Researcher: The target is the addiction module toxin RelE from Alphaproteobacteria: MDEPSELHSVCELKSFRNAAFASGLDEQDISLIVDILSKNPQAGDVMQGTGGCRKLRFAKKGTGKSGGYRTITFYGGSDLPVFLLTVFGKSEKANLTKAERNKLAGLTKIITDSYRGRVVKVGTGT

The starting design is a 65-residue minibinder: MSLAEEMKKALKKAAGNPIARALLKTLLDLYEEFRRNSGGFSKKRRRFIEKRFKQILKDFIDFIQ

Backbone model:
Amino acid sequence: MDEPSELHSVCELKSFRNAAFASGLDEQDISLIVDILSKNPQAGDVMQGTGGCRKLRFAKKGTGKSGGYRTITFYGGSDLPVFLLTVFGKSEKANLTKAERNKLAGLTKIITDSYRGRVVKVGTGT
Amino acid sequence: MSLAEEMKKALKKAAGNPIARALLKTLLDLYEEFRRNSGGFSKKRRRFIEKRFKQILKDFIDFIQ
Repeated sequence: MDEPSELHSVCELKSFRNAAFASGLDEQDISLIVDILSKNPQAGDVMQGTGGCRKLRFAKKGTGKSGGYRTITFYGGSDLPVFLLTVFGKSEKANLTKAERNKLAGLTKIITDSYRGRVVKVGTGT
Repeated sequence: MSLAEEMKKALKKAAGNPIARALLKTLLDLYEEFRRNSGGFSKKRRRFIEKRFKQILKDFIDFIQ
């Protein structure tokens, strides 16, 4: 059985889309990344110290080893979409430092604060 | 100067640091989305989130030097 019963929402930040295009990815590549995450929002390797970010490797077909990419995603729970934050080509930056991961932790905290609060306010009519 | 303008200034200063620039672009995108979609928050909640963005930007500026 390879059909999931439910797909997880994916939020493509404008900054992710801009980084993807600048790195040589196209709409088809973005669509494939979205499809992977909608089926498995926890795909990729956990990035310690980030509050829930993961590094998802993506190989653009037809580009060989030099076509490797690292997508930075955030999964904050079943009540939030998975966020596509940014993407780097392997030659740009292979790994983030602890200091850089600490900055991601600031981003994940503000995502949770700004998105989860919106969802909670919708239900005040009961 | 608005917080978005401060973020854009920081982006210029981060020109030589691709990771810092990428993370600042993400921060700016999140802030702009928050501003567009904050109508459902109380005034207190909006001020709290605004202060959070301001603190994060300060931390990023210290990071990029």

How does it sit?

Modeller: The binder's second helix lays I19, L23, T26 and L30 across target residues L13, L85, F88, L104, L107 and I111. Its third helix follows the target helix from A99 to S114. These structures, and every verdict on whether binding rises, falls or holds, are computed rather than measured.

Researcher: Binder L23 rests on target L104 and L107, while F48 grazes target D113. Is L23V+F48R expected to increase affinity?

Modeller: No, a large decrease is expected. No reliable pose emerges. Valine may be too short to reach the target's leucines, though the arginine could also be responsible.

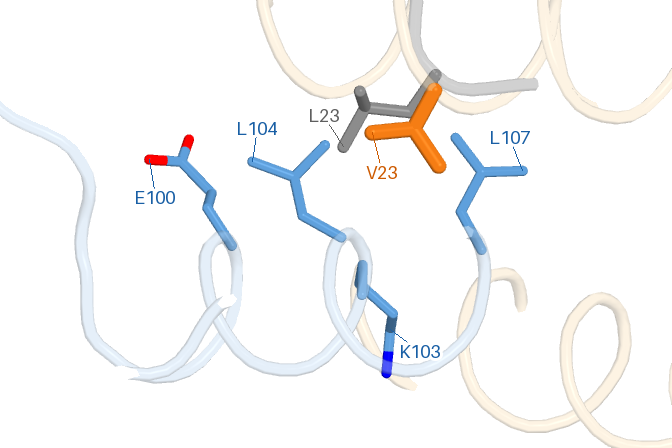
L23V near target L104 and L107, with the old side chain gray, the new one orange and target residues blue. Each close-up shows one of several predicted models, with close polar atoms joined by dashes; the description keeps to bonds found in a majority of the models.

Researcher: L23I+E32D+R52Y changes that leucine again, plus binder E32 and R52, which form salt bridges with target K14 and D113. Does it cost us anything?

Modeller: Yes, much predicted binding is lost. I23 still meets both leucines, but both bridges go, with Y52 only hydrogen-bonding to D113. Losing the charge pairs may explain it.

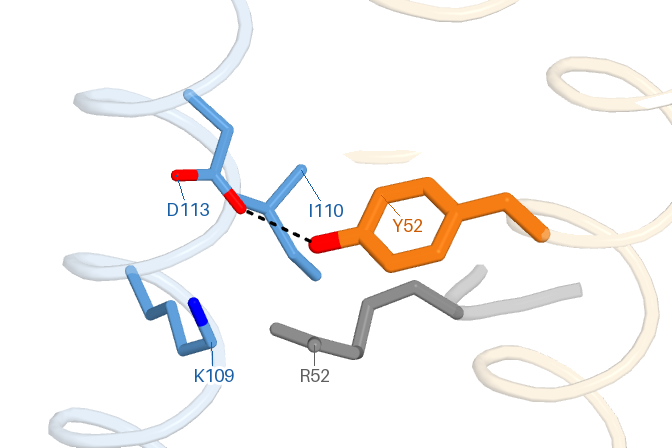
R52Y beside target K109, I110 and D113.

Researcher: Binder T26 hydrogen-bonds to target S15 and the L85 backbone, G40 has no steady partner, and R52 pairs with D113. Is T26N+G40E+R52K predicted to bind more strongly?

Modeller: No, it appears comparable, so the parent sequence stays. N26 and K52 preserve those interactions, which may be why. E40 adds a salt bridge to target R118 without evident net benefit.

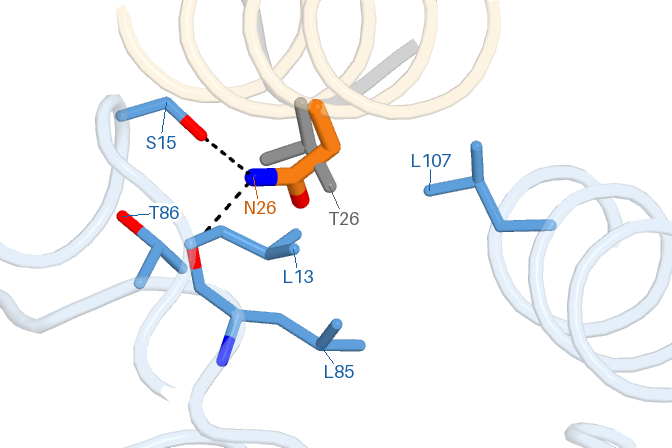
T26N among target L13, S15, L85 and L107.

Researcher: Binder F34 and D59 brush target S114 and K103, and R52 bridges to D113. Does F34L+R52Q+D59E undermine what the parent sequence does well?

Modeller: Yes, it severely undermines predicted binding. L34 meets target S114 and Y115, but Q52 only hydrogen-bonds to D113, and binder T26 loses its bond to S15. Those polar losses may outweigh the packing.

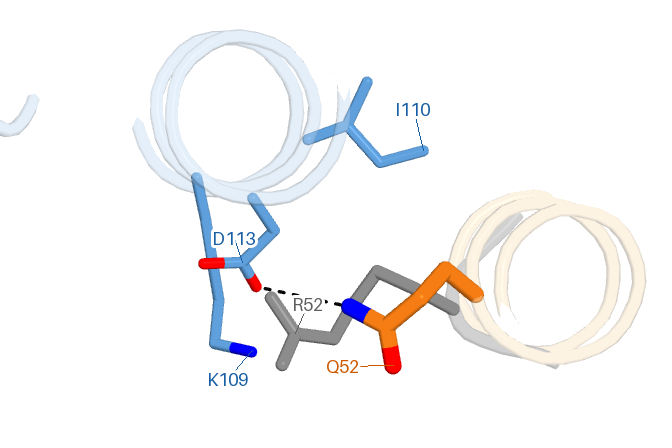
R52Q beside target K109, I110 and D113.

Researcher: Binder D29 hydrogen-bonds to target K14 and S15, F48 grazes D113, and F53 leans on I110. Does D29E+F48Q+F53L hurt binding?

Modeller: Yes, it is predicted to hurt badly, leaving no dependable pose. Glutamate may overshoot the backbone that aspartate reaches, or leucine may cover I110 poorly.

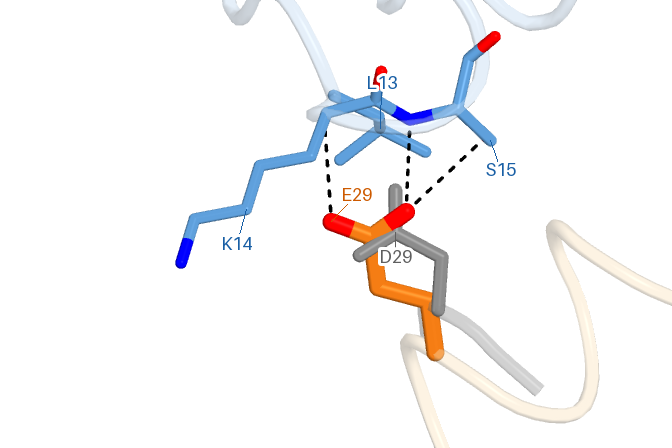
D29E near target L13, K14 and S15.

Researcher: Binder T26 bonds to target S15 and L85, and D59 skims K103. Is T26I+D59W expected to increase affinity?

Modeller: No, no change is expected, and neither swap is kept. I26 nestles against target L85, T86 and L107, and W59 against K103. Nonpolar contact may offset the lost hydrogen bonds.

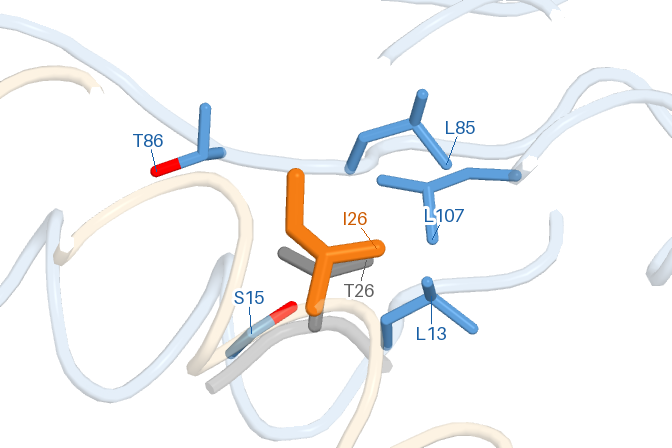
T26I among target S15, L85, T86 and L107.

Researcher: Binder E33 hardly reaches target Y115 and R118, while I56 sits on G106 and I110. Does E33D+I56L cost us anything?

Modeller: No, it gains predicted binding and becomes the parent sequence. D33 hydrogen-bonds to Y115 and forms a salt bridge with R118, while L56 adds target L107. The shorter acid seems better placed, but either swap could supply the gain.

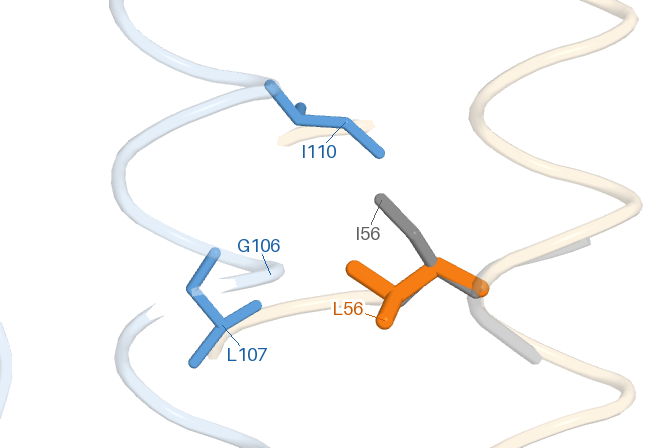
I56L against target G106, L107 and I110.

Researcher: Binder T26 still bonds to target S15 and L85, I49 touches D113 and S114, and R52 pairs with D113 near the positive K109. Is T26I+I49L+R52E predicted to bind more strongly?

Modeller: Yes, it appears to, and all three swaps join the parent sequence. I26 lies against target L85, T86 and L107, L49 keeps the same partners, and E52 bridges to K109, though it sits near the negative D113. Pairing with K109 may be the better compromise, but no swap is isolated here.

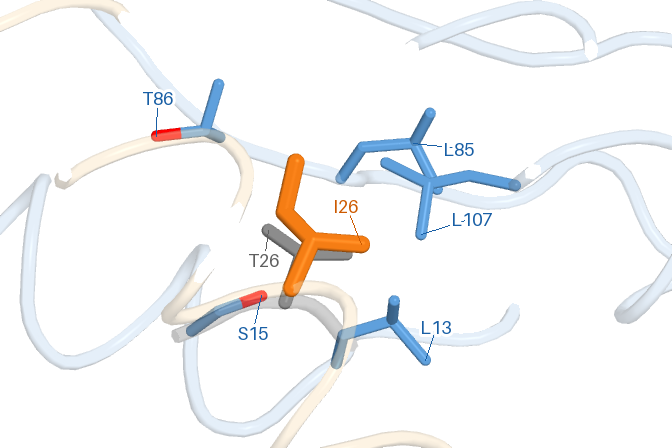
T26I beside target L85, T86 and L107.

Researcher: Binder D33 engages target Y115 and R118, and E52 pairs with K109. Does D33L+E52Y undermine the parent sequence?

Modeller: Yes, modelled binding weakens. L33 touches target Y115 and V122, and Y52 lies on K109 and I110. That packing probably cannot replace the salt bridges.

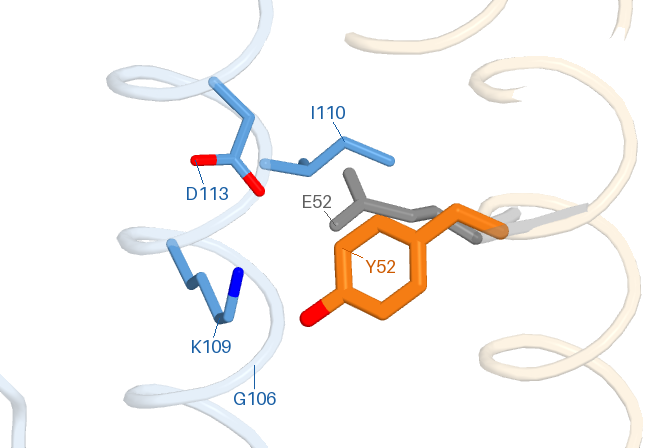
E52Y near target K109, I110 and D113.

Researcher: Binder I26 and L27 share target L107, and L49 touches D113 and S114. Does I26F+L27Y+L49M hurt binding?

Modeller: Yes, the predicted loss is large. F26 newly reaches target L13 and I111, while Y27 and M49 keep the old partners. The contacts don't explain the drop, although the rings might crowd the interface.

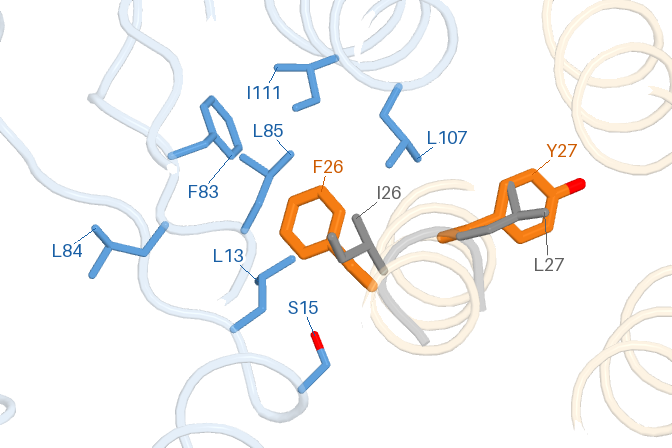
I26F+L27Y among target L13, L85, L107 and I111.

Researcher: Binder D33 holds target Y115 and R118, and F60 covers K103 and L107. Is D33Y+F60Y expected to increase affinity?

Modeller: No, a decrease is expected. Y60 adds a hydrogen bond to the K103 backbone, but Y33 merely rests on Y115. Losing the aspartate's polar interactions is again a plausible cause.

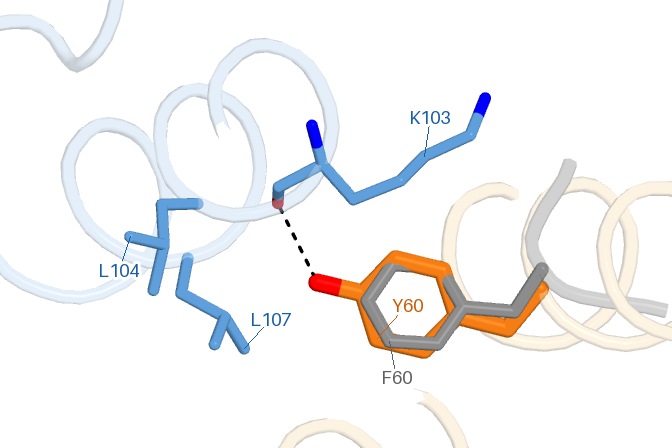
F60Y beside target K103, L104 and L107.

Researcher: Binder I26 contacts target L85, T86 and L107, L30 contacts L13 and I111, and F63 contacts A99, E100 and K103. Does I26D+L30W+F63Y cost us anything?

Modeller: Yes, computed binding falls steeply, with no trustworthy pose. A buried charge at 26 or a bulky ring at 30 may not suit this largely nonpolar patch.

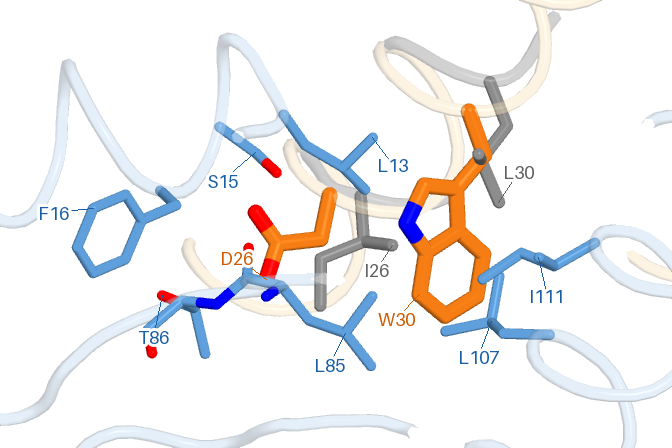
I26D+L30W overlaid on the parent pose, near target L13, L85, L107 and I111.

Researcher: Binder L56 lies on target G106, L107 and I110, and D59 on K103. Is L56F+D59E predicted to bind more strongly?

Modeller: No, it appears comparable, and the parent sequence stands. F56 adds K103 while E59 eases away from it. Target G106, lacking a side chain, probably leaves room for the ring.

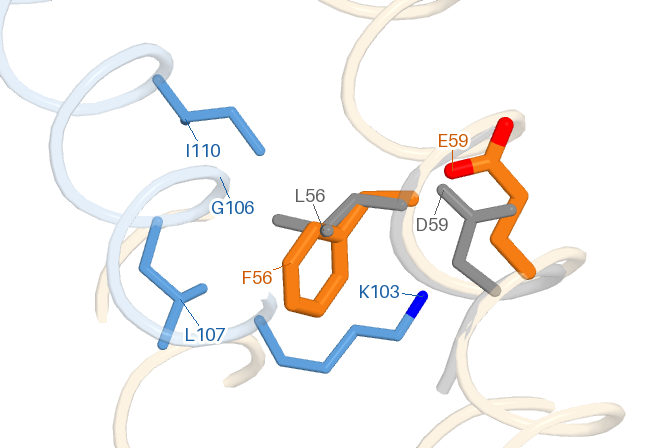
L56F+D59E along target K103, G106, L107 and I110.

Researcher: Binder L30 meets target L13 and I111, E52 pairs with K109, and D59 touches K103. Does L30K+E52V+D59S undermine the parent sequence?

Modeller: Yes, predicted binding suffers greatly, and the binder cannot be placed reliably. Lysine probably fits badly among nonpolar residues, and valine cannot form the salt bridge.

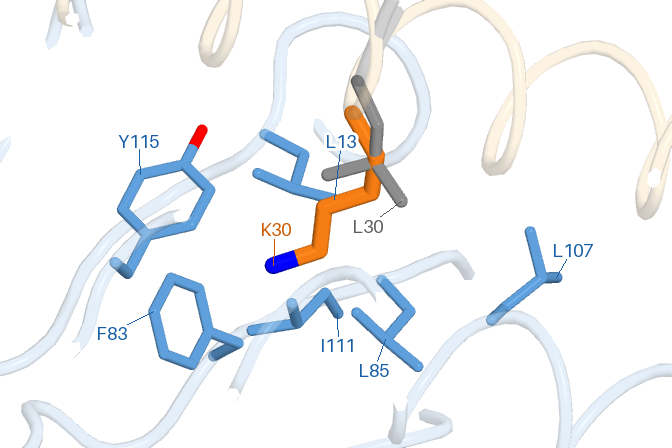
L30K overlaid on the parent pose, near target L13, F83 and I111.

Researcher: Binder I26 sits on target L85, T86 and L107, and F53 on I110. Does I26N+F53M hurt binding?

Modeller: Yes, it is predicted to hurt severely. N26 bonds to target S15 and L85, and M53 still touches I110, but the pose shifts and binder L23 loses L107. Asparagine is tolerated in an earlier variant, so suspicion falls on F53M, though the backgrounds differ.

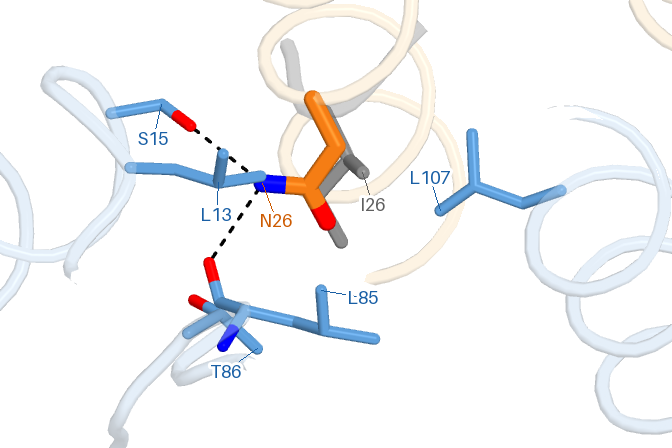
I26N among target L13, S15, L85 and L107.

Researcher: Binder L49 touches target D113 and S114, F53 covers I110, and F60 covers K103 and L107. Is L49I+F53D+F60D expected to increase affinity?

Modeller: No, a large decrease is expected, and no convincing pose remains. Replacing the rings with small acids probably strips nonpolar cover from the target helix.

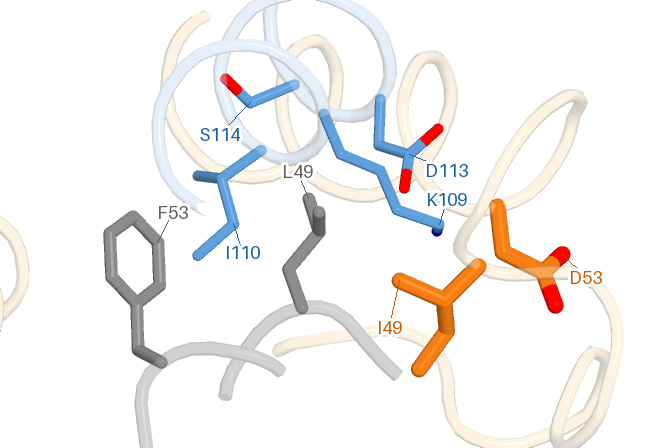
L49I+F53D overlaid on the parent pose, near target I110, D113 and S114.

Researcher: Which design comes out best?

Modeller: The one carrying T26I+E33D+I49L+R52E+I56L, which has a confidently modelled interface and is predicted to bind far better than the start: MSLAEEMKKALKKAAGNPIARALLKILLDLYEDFRRNSGGFSKKRRRFLEKEFKQLLKDFIDFIQ

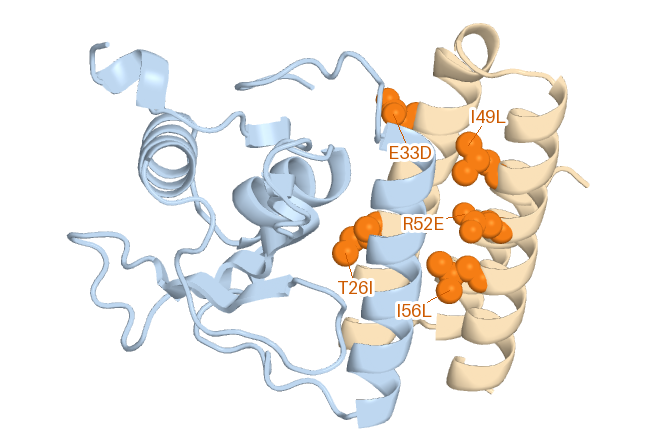
The final complex, with the target pale blue, the binder pale orange and side chains that differ from the start as orange spheres.

Researcher: What does this target want from a binder?

Modeller: The predictions favor a nonpolar core: binder leucines 23 and 30 against target L13, L104, L107 and I111, and phenylalanines 53 and 60 over I110 and L107. Binder position 26 accepts isoleucine or threonine, and 56 leucine or phenylalanine.

Around that core they favor binder D29 at the target's K14 and S15 backbone, D33 facing Y115 and R118, and a charged residue at 52, glutamate in the best design. They disfavor charges in the core, large rings at 26 or 30, beta-branched residues at 23, replacing F53, and uncharged residues at 33 or 52. Since every variant combines swaps, each of these preferences is an inference.